# Reading mutations in a minibinder against a viral lysozyme

The starting design is an 87-residue, three-helix minibinder that lays helix 3 across its target, a viral lysozyme.

Target sequence: MYTQLKERIKQHEGFRRSIYSDSLGFATIGYGHLVLPTDNFVEGVEYTKEELDAVFDNDFQIALTSAQELLEEIEVPETVLGVIVEMCFQLGKPRVMKFKKMWAAIEQQDWNTAANEMIDSAWHKQTTSRCEELAETMRSA

Starting design: QDREEELELFFEIYAYYEELMAPAFESTDPEDIEEVYDEIEEKAEEALREAFKDDDEDEVEEYIFALEKYLWRYLEAYIAEKEEREQ

Here is the predicted structure of the unmutated complex.
């Protein structure tokens, strides 16, 4: 049901059919999927798009559940939910939860301040363009 | 160069704290598991920062980011397995 959001995430993550190393050397595959110790991916093997789409769909569901848990008692526009889902996908629930000033702004429905707090972050320094896109979506909520 | 050695050290730190989680969770009421997780995760981050204290600050933060992802995925798997076991 989140087709446009999934496609945006996929576009930012890119797609690789075999294990590759990210900028720090962590094994990664598919749409930005960090290879976990419990995964069974094998170096040098090329996996099908169908297999890696299934991995993405699972990762997306985890991100969606995380975002819903963080927003449990906060009513937000659908576009804000999408921002939080994408943040959870990229950063993980614990890191998104630590954006305390962003969350305080979201609770007051102050989307402009929330966007400013997203920019004021190590995340912005690490992935500047992606962070700015999401902050603009937040600001325009 | 040293990236392979840093990655090995990262996984040694991760494995040490990952091994603490299941025993701690088994002795904890379900409603308190996330609090125990937060305590372990915080200590793991402190260990990682100390181990990499001489590295570039931006690189250390990326290692911290990865650590948070690995430990959180372990917690999710633990909770899912525990729920199946108690059915």
């Amino acid at each position: 049901m989140y087709t446009q959001l999934k496609e945006r995430i996929k576009q930012h993550e890119g797609f690789r059919r075999s294990i590759y190393s990210d900028s720090l050397g962590f094994a990664t595959i598919g749409y930005g999927h960090l290879v976990l110790p419990t995964d069974n991916f094998v170096e040098g093997v090329e996996y099908t798009k169908e297999e890696l789409d299934a991995v993405f769909d699972n990762d997306f569901q985890i991100a969606l559940t995380s975002a819903q848990e963080l927003l449990e008692e906060i009513e937000v526009p659908e576009t804000v939910l999408g921002v939080i889902v994408e943040m959870c996908f990229q950063l993980g629930k614990p890191r998104v939860m630590k954006f305390k000033k962003m969350w305080a702004a979201i609770e007051q429905q102050d989307w402009n301040t929330a966007a400013n707090e997203m920019i004021d972050s190590a995340w912005h320094k690490q992935t500047t363009s992606r962070c700015e896109e999401l902050a603009e979506t937040m600001r325009s909520a | 160069q040293d990236r392979e050695e840093e990655l090995e050290l990262f996984f040694e730190i991760y494995a040490y704290y990952e091994e603490l989680m299941a025993p701690a969770f088994e002795s904890t009421d379900p409603e308190d598991i996330e609090e125990v997780y937060d305590e372990i995760e915080e200590k793991a981050e402190e260990a990682l920062r100390e181990a990499f204290k001489d590295d570039d600050e931006d690189e250390v933060e990326e290692y911290i980011f990865a650590l948070e992802k690995y430990l959180w995925r372990y917690l999710e798997a633990y909770i899912a397995e525990k729920e199946e076991r108690e059915q």

Binder helices 1 and 3 surround target L24 and F26. Helix 3 also covers target L34 to P37 and Q90 to R95, while acidic side chains on helices 2 and 3 pair with target K98 and K125.

All structures and binding outcomes here are computed, and none has been measured. Each trial mutates the best binder so far, called the parent, and is compared with it.

## Trial 1: R3N/L7M/Y63I

Binder R3 hydrogen-bonds to the target S23 backbone, L7 touches target G25 and F26, and Y63 touches target L24 and F26. What do you predict for engagement?

Result: Probably weaker, so the parent stays. No reliable pose emerges to show which mutation is responsible.

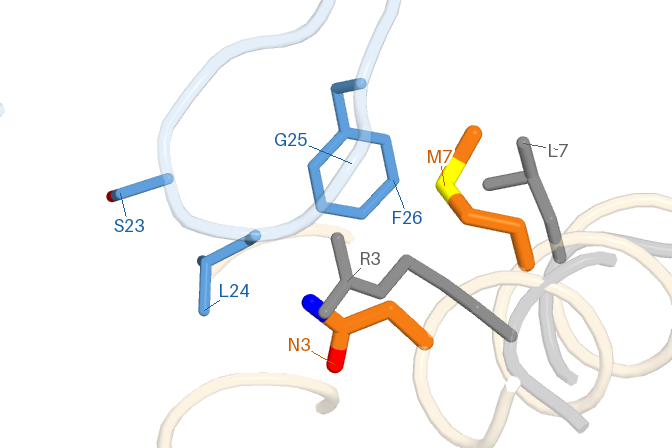
L7M and R3N beside target S23 to F26, with old side chains gray, new ones orange and target residues blue. Each close-up shows one of several predicted models, with close polar atoms joined by dashes; the text follows the consensus of the predictions, so the two can differ.

## Trial 2: F65D/W72H

Binder F65 rests against target Q90, L91 and R95, and W72 against target K93 and P94. Are these mutations deleterious?

Result: Yes, they are predicted to be, and both are dropped. The binder cannot be placed with confidence, leaving the cause unclear.

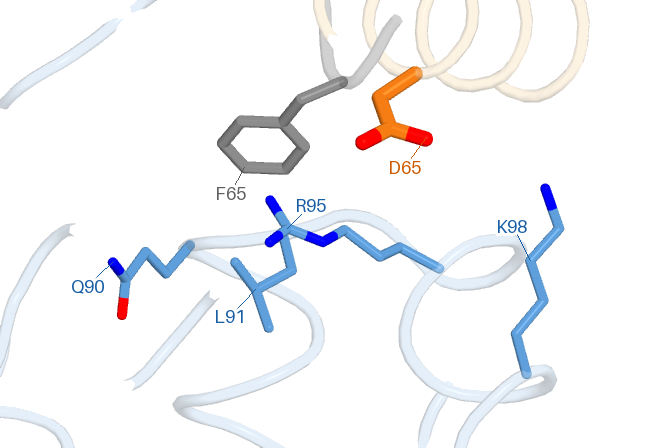
F65D beside target Q90, L91, R95 and K98.

## Trial 3: F10I/E59I

Binder F10 contacts target F26, while E59 grazes target L24. Would you expect two isoleucines to help?

Result: No, predicted engagement seems unaffected, and the parent stays. Neither isoleucine holds a contact, but binder Y14 now meets target F26, perhaps standing in for the lost ring.

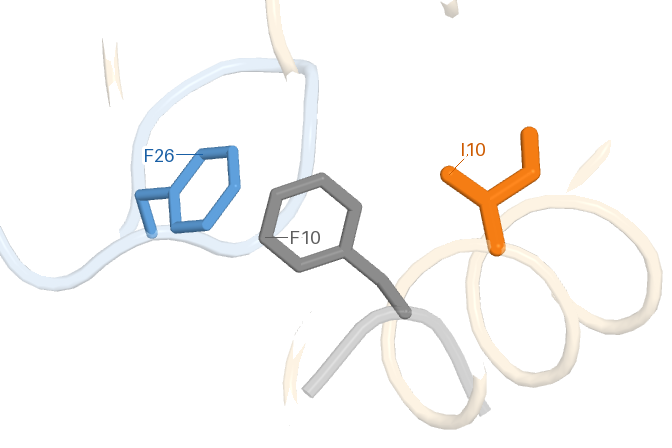
F10I beside target F26.

## Trial 4: F65D/E68L/W72H

Binder F65 and W72 lie along target Q90 to R95, and E68 forms a salt bridge with target K98. Does this variant show enhanced affinity?

Result: No, computed affinity is comparable, so the parent stays. D65 pairs with target R95, L68 touches target P94, and H72 hydrogen-bonds to target S66. Adding E68L cancels the loss in trial 2, possibly through nonpolar contact or less crowding of negative charge.

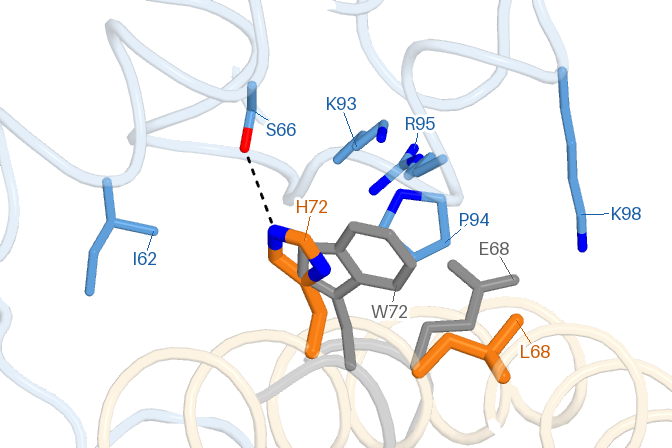
W72H and E68L beside target S66, K93, P94 and K98.

## Trial 5: F11V/Y37I

Binder F11 leans on target F26, and Y37 brushes target P94. What consequence do you predict?

Result: Probably no change in engagement, and neither mutation is kept. Both smaller residues make little or no contact. The binder shifts, bringing Y14 to target F26 and Y70 into a hydrogen bond with target D22, which may compensate.

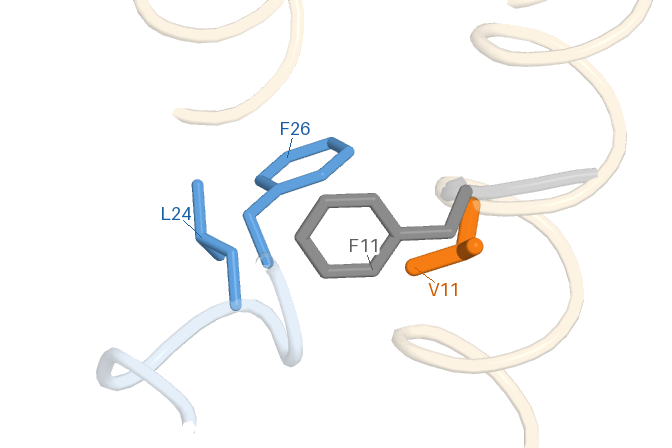
F11V beside target L24 and F26, with the old binder overlaid on the new pose.

## Trial 6: E45N/E62D/K69E

Binder E45 pairs with target K98, and E62 touches target L24 and Q126. Binder K69 contacts target L34, L91 and the Q90 backbone. Is this set deleterious?

Result: Yes, by prediction, and it is discarded. There is no dependable pose. Glutamate cannot donate lysine's hydrogen bond to the backbone, though the other mutations may also matter.

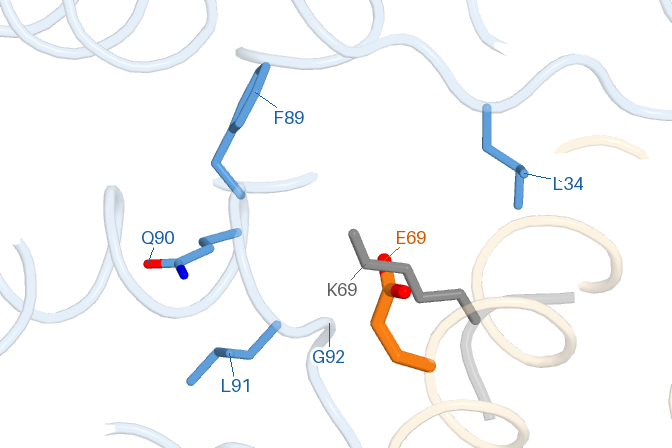
K69E beside target L34, Q90 and L91.

## Trial 7: D58N/E59R/Y70Q

Binder D58 pairs with target K125, E59 skims target L24, and Y70 spans target F26 and L34 to P37. Should these mutations help?

Result: No, they are expected to hinder engagement, so the parent stays. The pose is uncertain, but losing a salt bridge and a broad aromatic surface together could be costly.

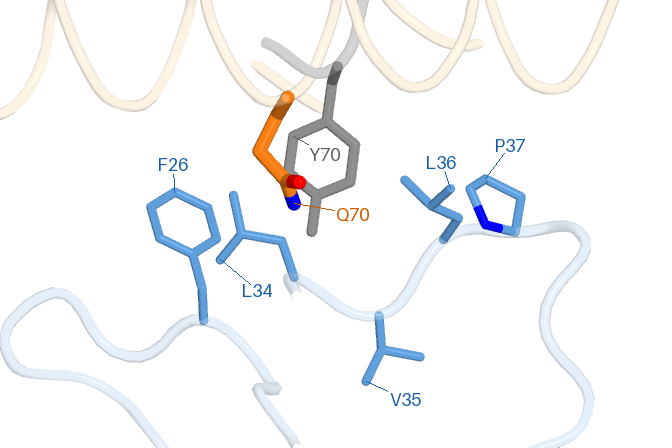
Y70Q beside target F26 and L34 to P37.

## Trial 8: A66V/Y70E/R73H

Binder A66 and Y70 both touch target F26, while R73 touches target L36 and pairs with target D59. Is affinity enhanced over the parent?

Result: No, modelled affinity is comparable, and the set is dropped. V66 retains target F26, E70 lies against target L34 and L36, and H73 reaches target I62. New hydrogen bonds to target Q126 and the F89 backbone may offset lost salt bridges.

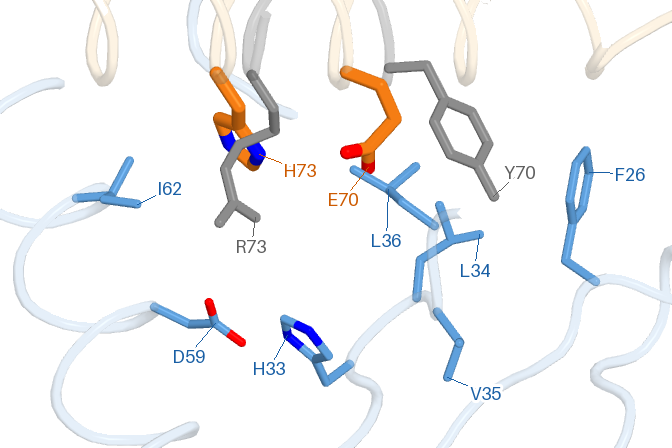
Y70E and R73H beside target L34, L36, D59 and I62.

## Trial 9: Y37F/E41Q

Binder Y37 just reaches target P94, and E41 pairs with target K98. What happens to engagement?

Result: Probably no change, so the parent stays. Both new residues make only glancing contact, and binder D58 loses target K125. Neither lost salt bridge seems essential here, perhaps because exposed charges are well satisfied by water.

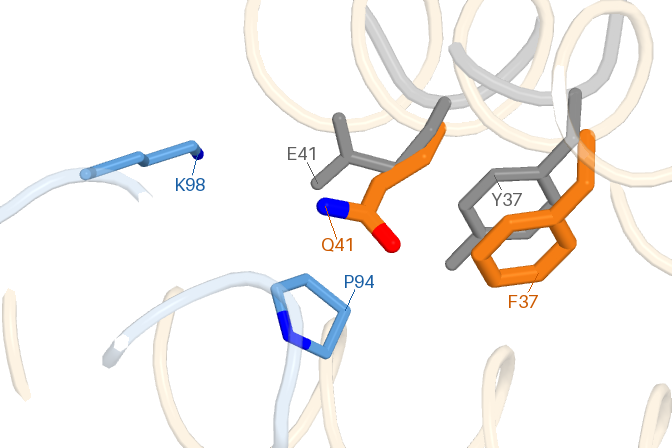
E41Q and Y37F beside target P94 and K98.

## Trial 10: F11K/E62D/A66L

Binder F11 and A66 sit against target F26, and E62 against target L24 and Q126. Is this combination deleterious?

Result: Yes, predicted binding weakens, and the parent stays. No trustworthy pose is found. Added charge and bulk may suit the target F26 ring poorly, but E62D could also contribute.

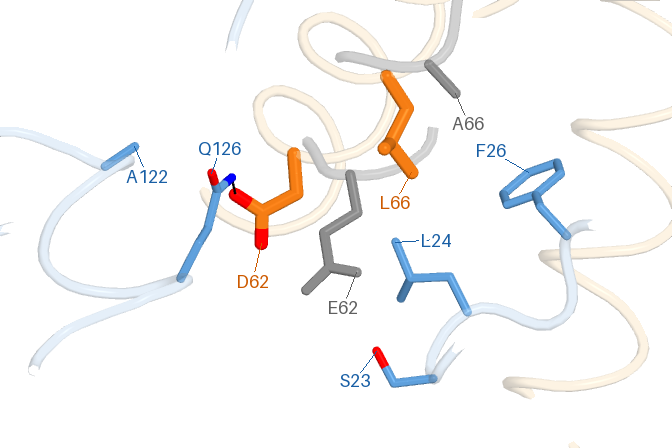
E62D and A66L beside target L24, F26 and Q126.

## Trial 11: F10W/F11V/Y63I

Binder F10, F11 and Y63 all contact target F26. Would you expect these mutations to help?

Result: No, computed engagement seems unaffected, and none is kept. W10 holds target F26, while V11 and I63 lose contact. This patch apparently does not need every aromatic partner.

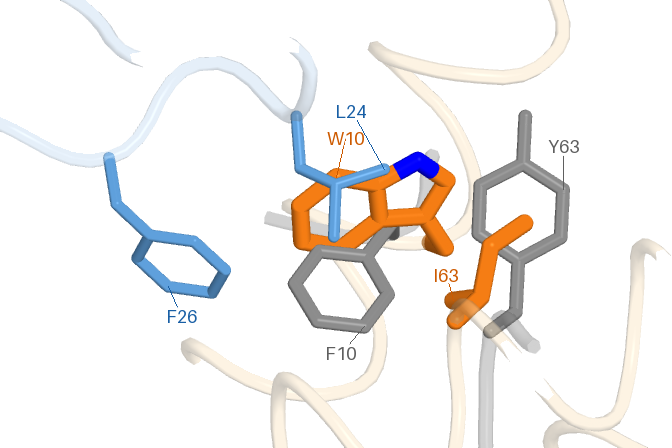
F10W and Y63I beside target L24 and F26, with the old binder overlaid on the new pose.

## Trial 12: E68K/R73Q

Binder E68 and R73 form salt bridges with target K98 and D59, respectively. Does this variant show enhanced affinity?

Result: No, predicted affinity is diminished, and the parent stays. The pose is unresolved. K68 might repel target R95 and K98, although its effect cannot be separated from that of R73Q.

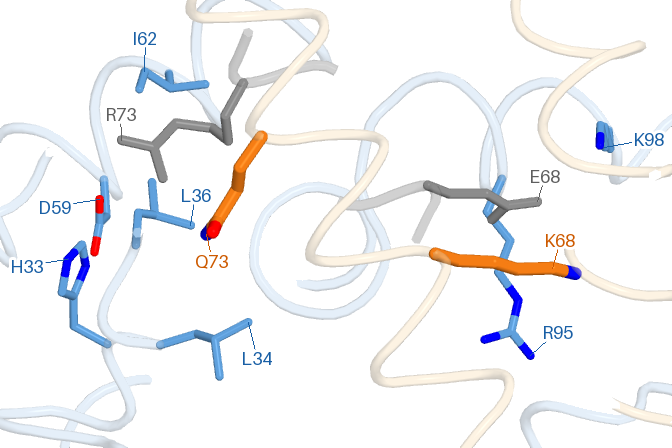
R73Q and E68K beside target L36, D59, R95 and K98.

## Trial 13: F65H/R73D

Binder F65 touches target Q90, L91 and R95, while R73 touches target L36 and pairs with target D59. What do you predict for engagement?

Result: Probably far stronger, and this becomes the parent. H65 hydrogen-bonds to target R95 and Q126, and D73 stays against target L36. The binder shifts, bringing F10 to target L24, Y14 to target F26 and E34 to target K93. A polar residue at 65 may suit these polar neighbors, but the gain belongs to the pair.

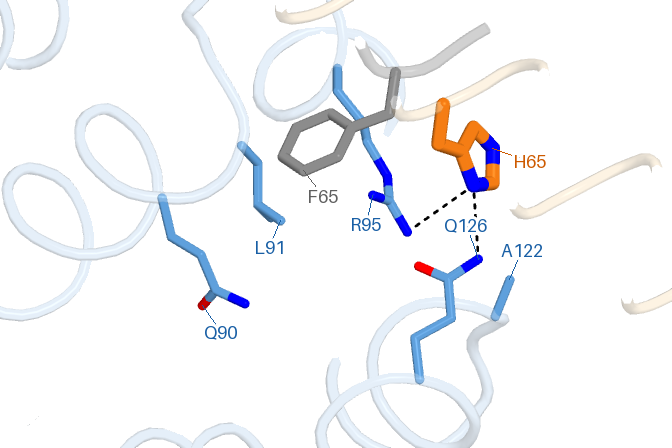
F65H beside target Q90, L91, R95 and Q126.

## Trial 14: H65D/E68L/D73Q

Binder H65 hydrogen-bonds to target R95 and Q126, E68 pairs with target K98, and D73 touches target L36. Are these mutations deleterious?

Result: Yes, severely so in the prediction, and all are dropped. No credible pose remains. D65 and L68 are tolerated together in trial 4, so their surroundings, including position 73, probably matter.

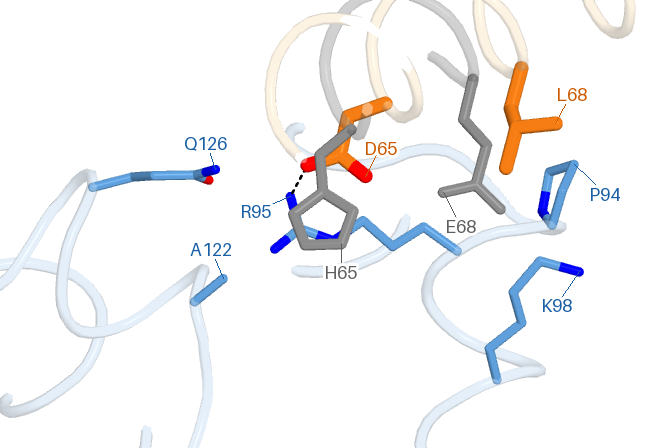
H65D and E68L beside target P94, R95, K98 and Q126.

## Trial 15: E62D/A77T/A80R

Binder E62 grazes target Q126, A77 grazes target L36 and T38, and A80 makes no lasting contact. Should this set help?

Result: No, it is expected to hinder engagement greatly, so the parent stays. D62 pairs with target R95, T77 meets target T38, and R80 remains free. The binder shifts, however, pulling L7 and F10 off target L24, which may outweigh the gains.

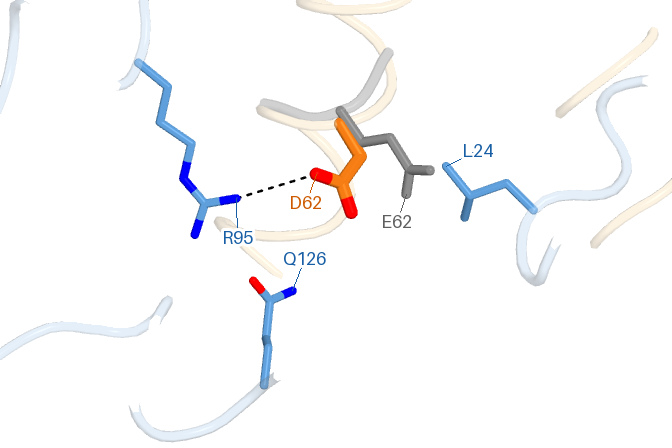
E62D beside target L24, R95 and Q126, with the old binder overlaid on the new pose.

## Trial 16: H65D/A77T

Binder H65 links target R95 and Q126, and A77 lies near target L36 and T38. Is affinity enhanced?

Result: No, computed affinity is greatly diminished, and the parent stays. D65 pairs with target R95 but misses Q126, and T77 only brushes target T38. Binder L7 and F10 again leave target L24. A77T is shared with trial 15 and may promote this shift, but is not tested alone.

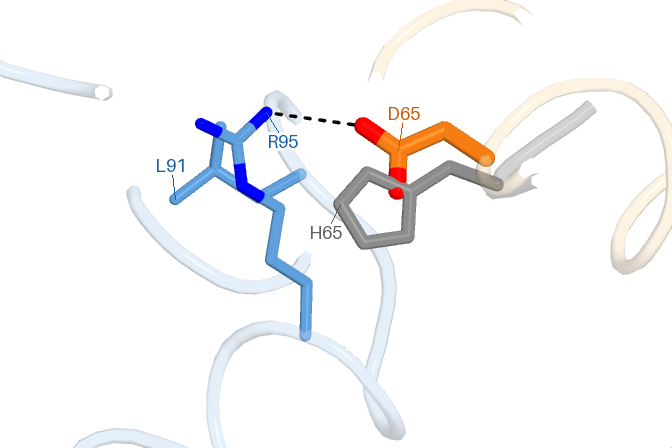
H65D beside target L91 and R95, with the old binder overlaid on the new pose.

## Trial 17: F10A/Y37E/D58Q

Binder F10 covers target L24 and F26, Y37 rests on target P94, and D58 pairs with target K125. What consequence do you predict?

Result: Probably far weaker engagement, and the set is discarded. A10 and E37 lose contact, and Q58 cannot form the salt bridge. Each position tolerates change in the starting design, so the cost may reflect harsher replacements, combined losses or this parent's different pose.

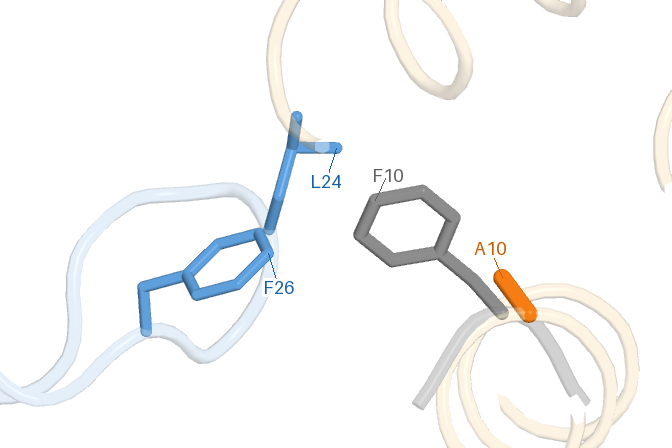
F10A beside target L24 and F26.

## Trial 18: E34R/E61K/H65D

Binder E34 pairs with target K93, E61 skims target Q126, and H65 hydrogen-bonds to target R95 and Q126. Is this combination deleterious?

Result: No, it is predicted to be advantageous and becomes the parent. D65 forms a salt bridge with target R95 and, unlike in trial 16, hydrogen-bonds to target Q126. K61 touches target A122 despite the like charge of target R95 nearby, and R34 loses contact. K61 may help seat D65, but no mutation is isolated.

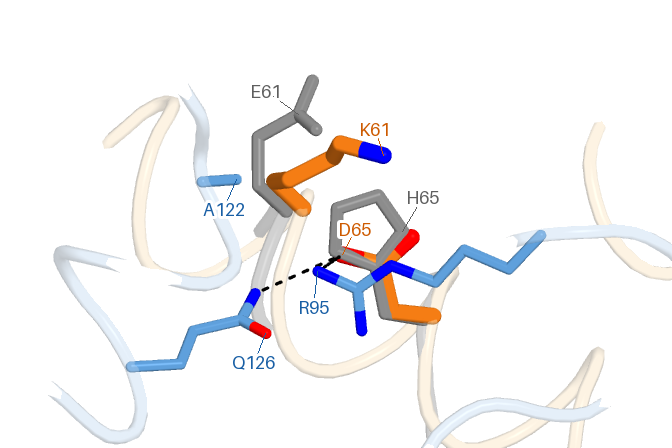
H65D and E61K beside target R95, A122 and Q126.

## What this target wants from a binder

The best design comes from trial 18 and carries E34R/E61K/F65D/R73D relative to the start. It is predicted to bind far better than the starting design, with a confidently modelled interface.

Final design: QDREEELELFFEIYAYYEELMAPAFESTDPEDIREVYDEIEEKAEEALREAFKDDDEDEVKEYIDALEKYLWDYLEAYIAEKEEREQ

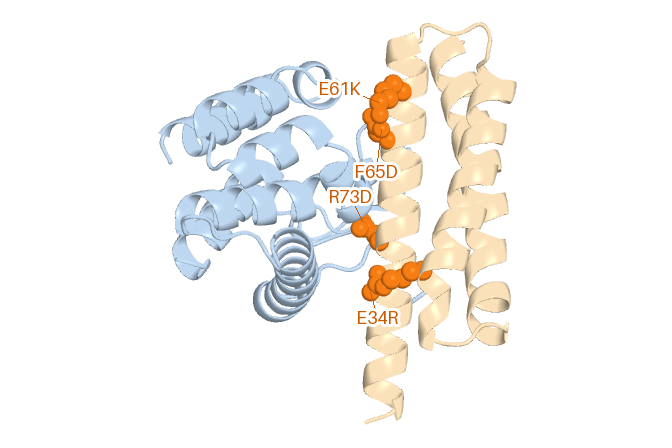
The final complex, with the target pale blue, the binder pale orange and side chains that differ from the start as orange spheres.

The predictions favor nonpolar cover for target L24 and F26, supplied by binder L7 and the aromatics F10, F11, Y14, Y63 and Y70. Binder Y70 also hydrogen-bonds to target D22, while the rings of binder Y37 and W72 cover target P94.

Along helix 3, they favor a polar residue at 65 that reaches both target R95 and Q126: histidine, or aspartate in the company of E34R/E61K. Both improved designs also place D73 against target L36, K69 on the same helix, and acids at 58 and 68 opposite target K125 and K98.

The predictions disfavor every set containing E62D or A77T, as well as those that reverse the charge at 68 or 69 or strip contacts from 10, 37 and 58 together. These warnings all come from combined mutations. A new salt bridge appears to be a poor trade when it comes with lost packing around target L24.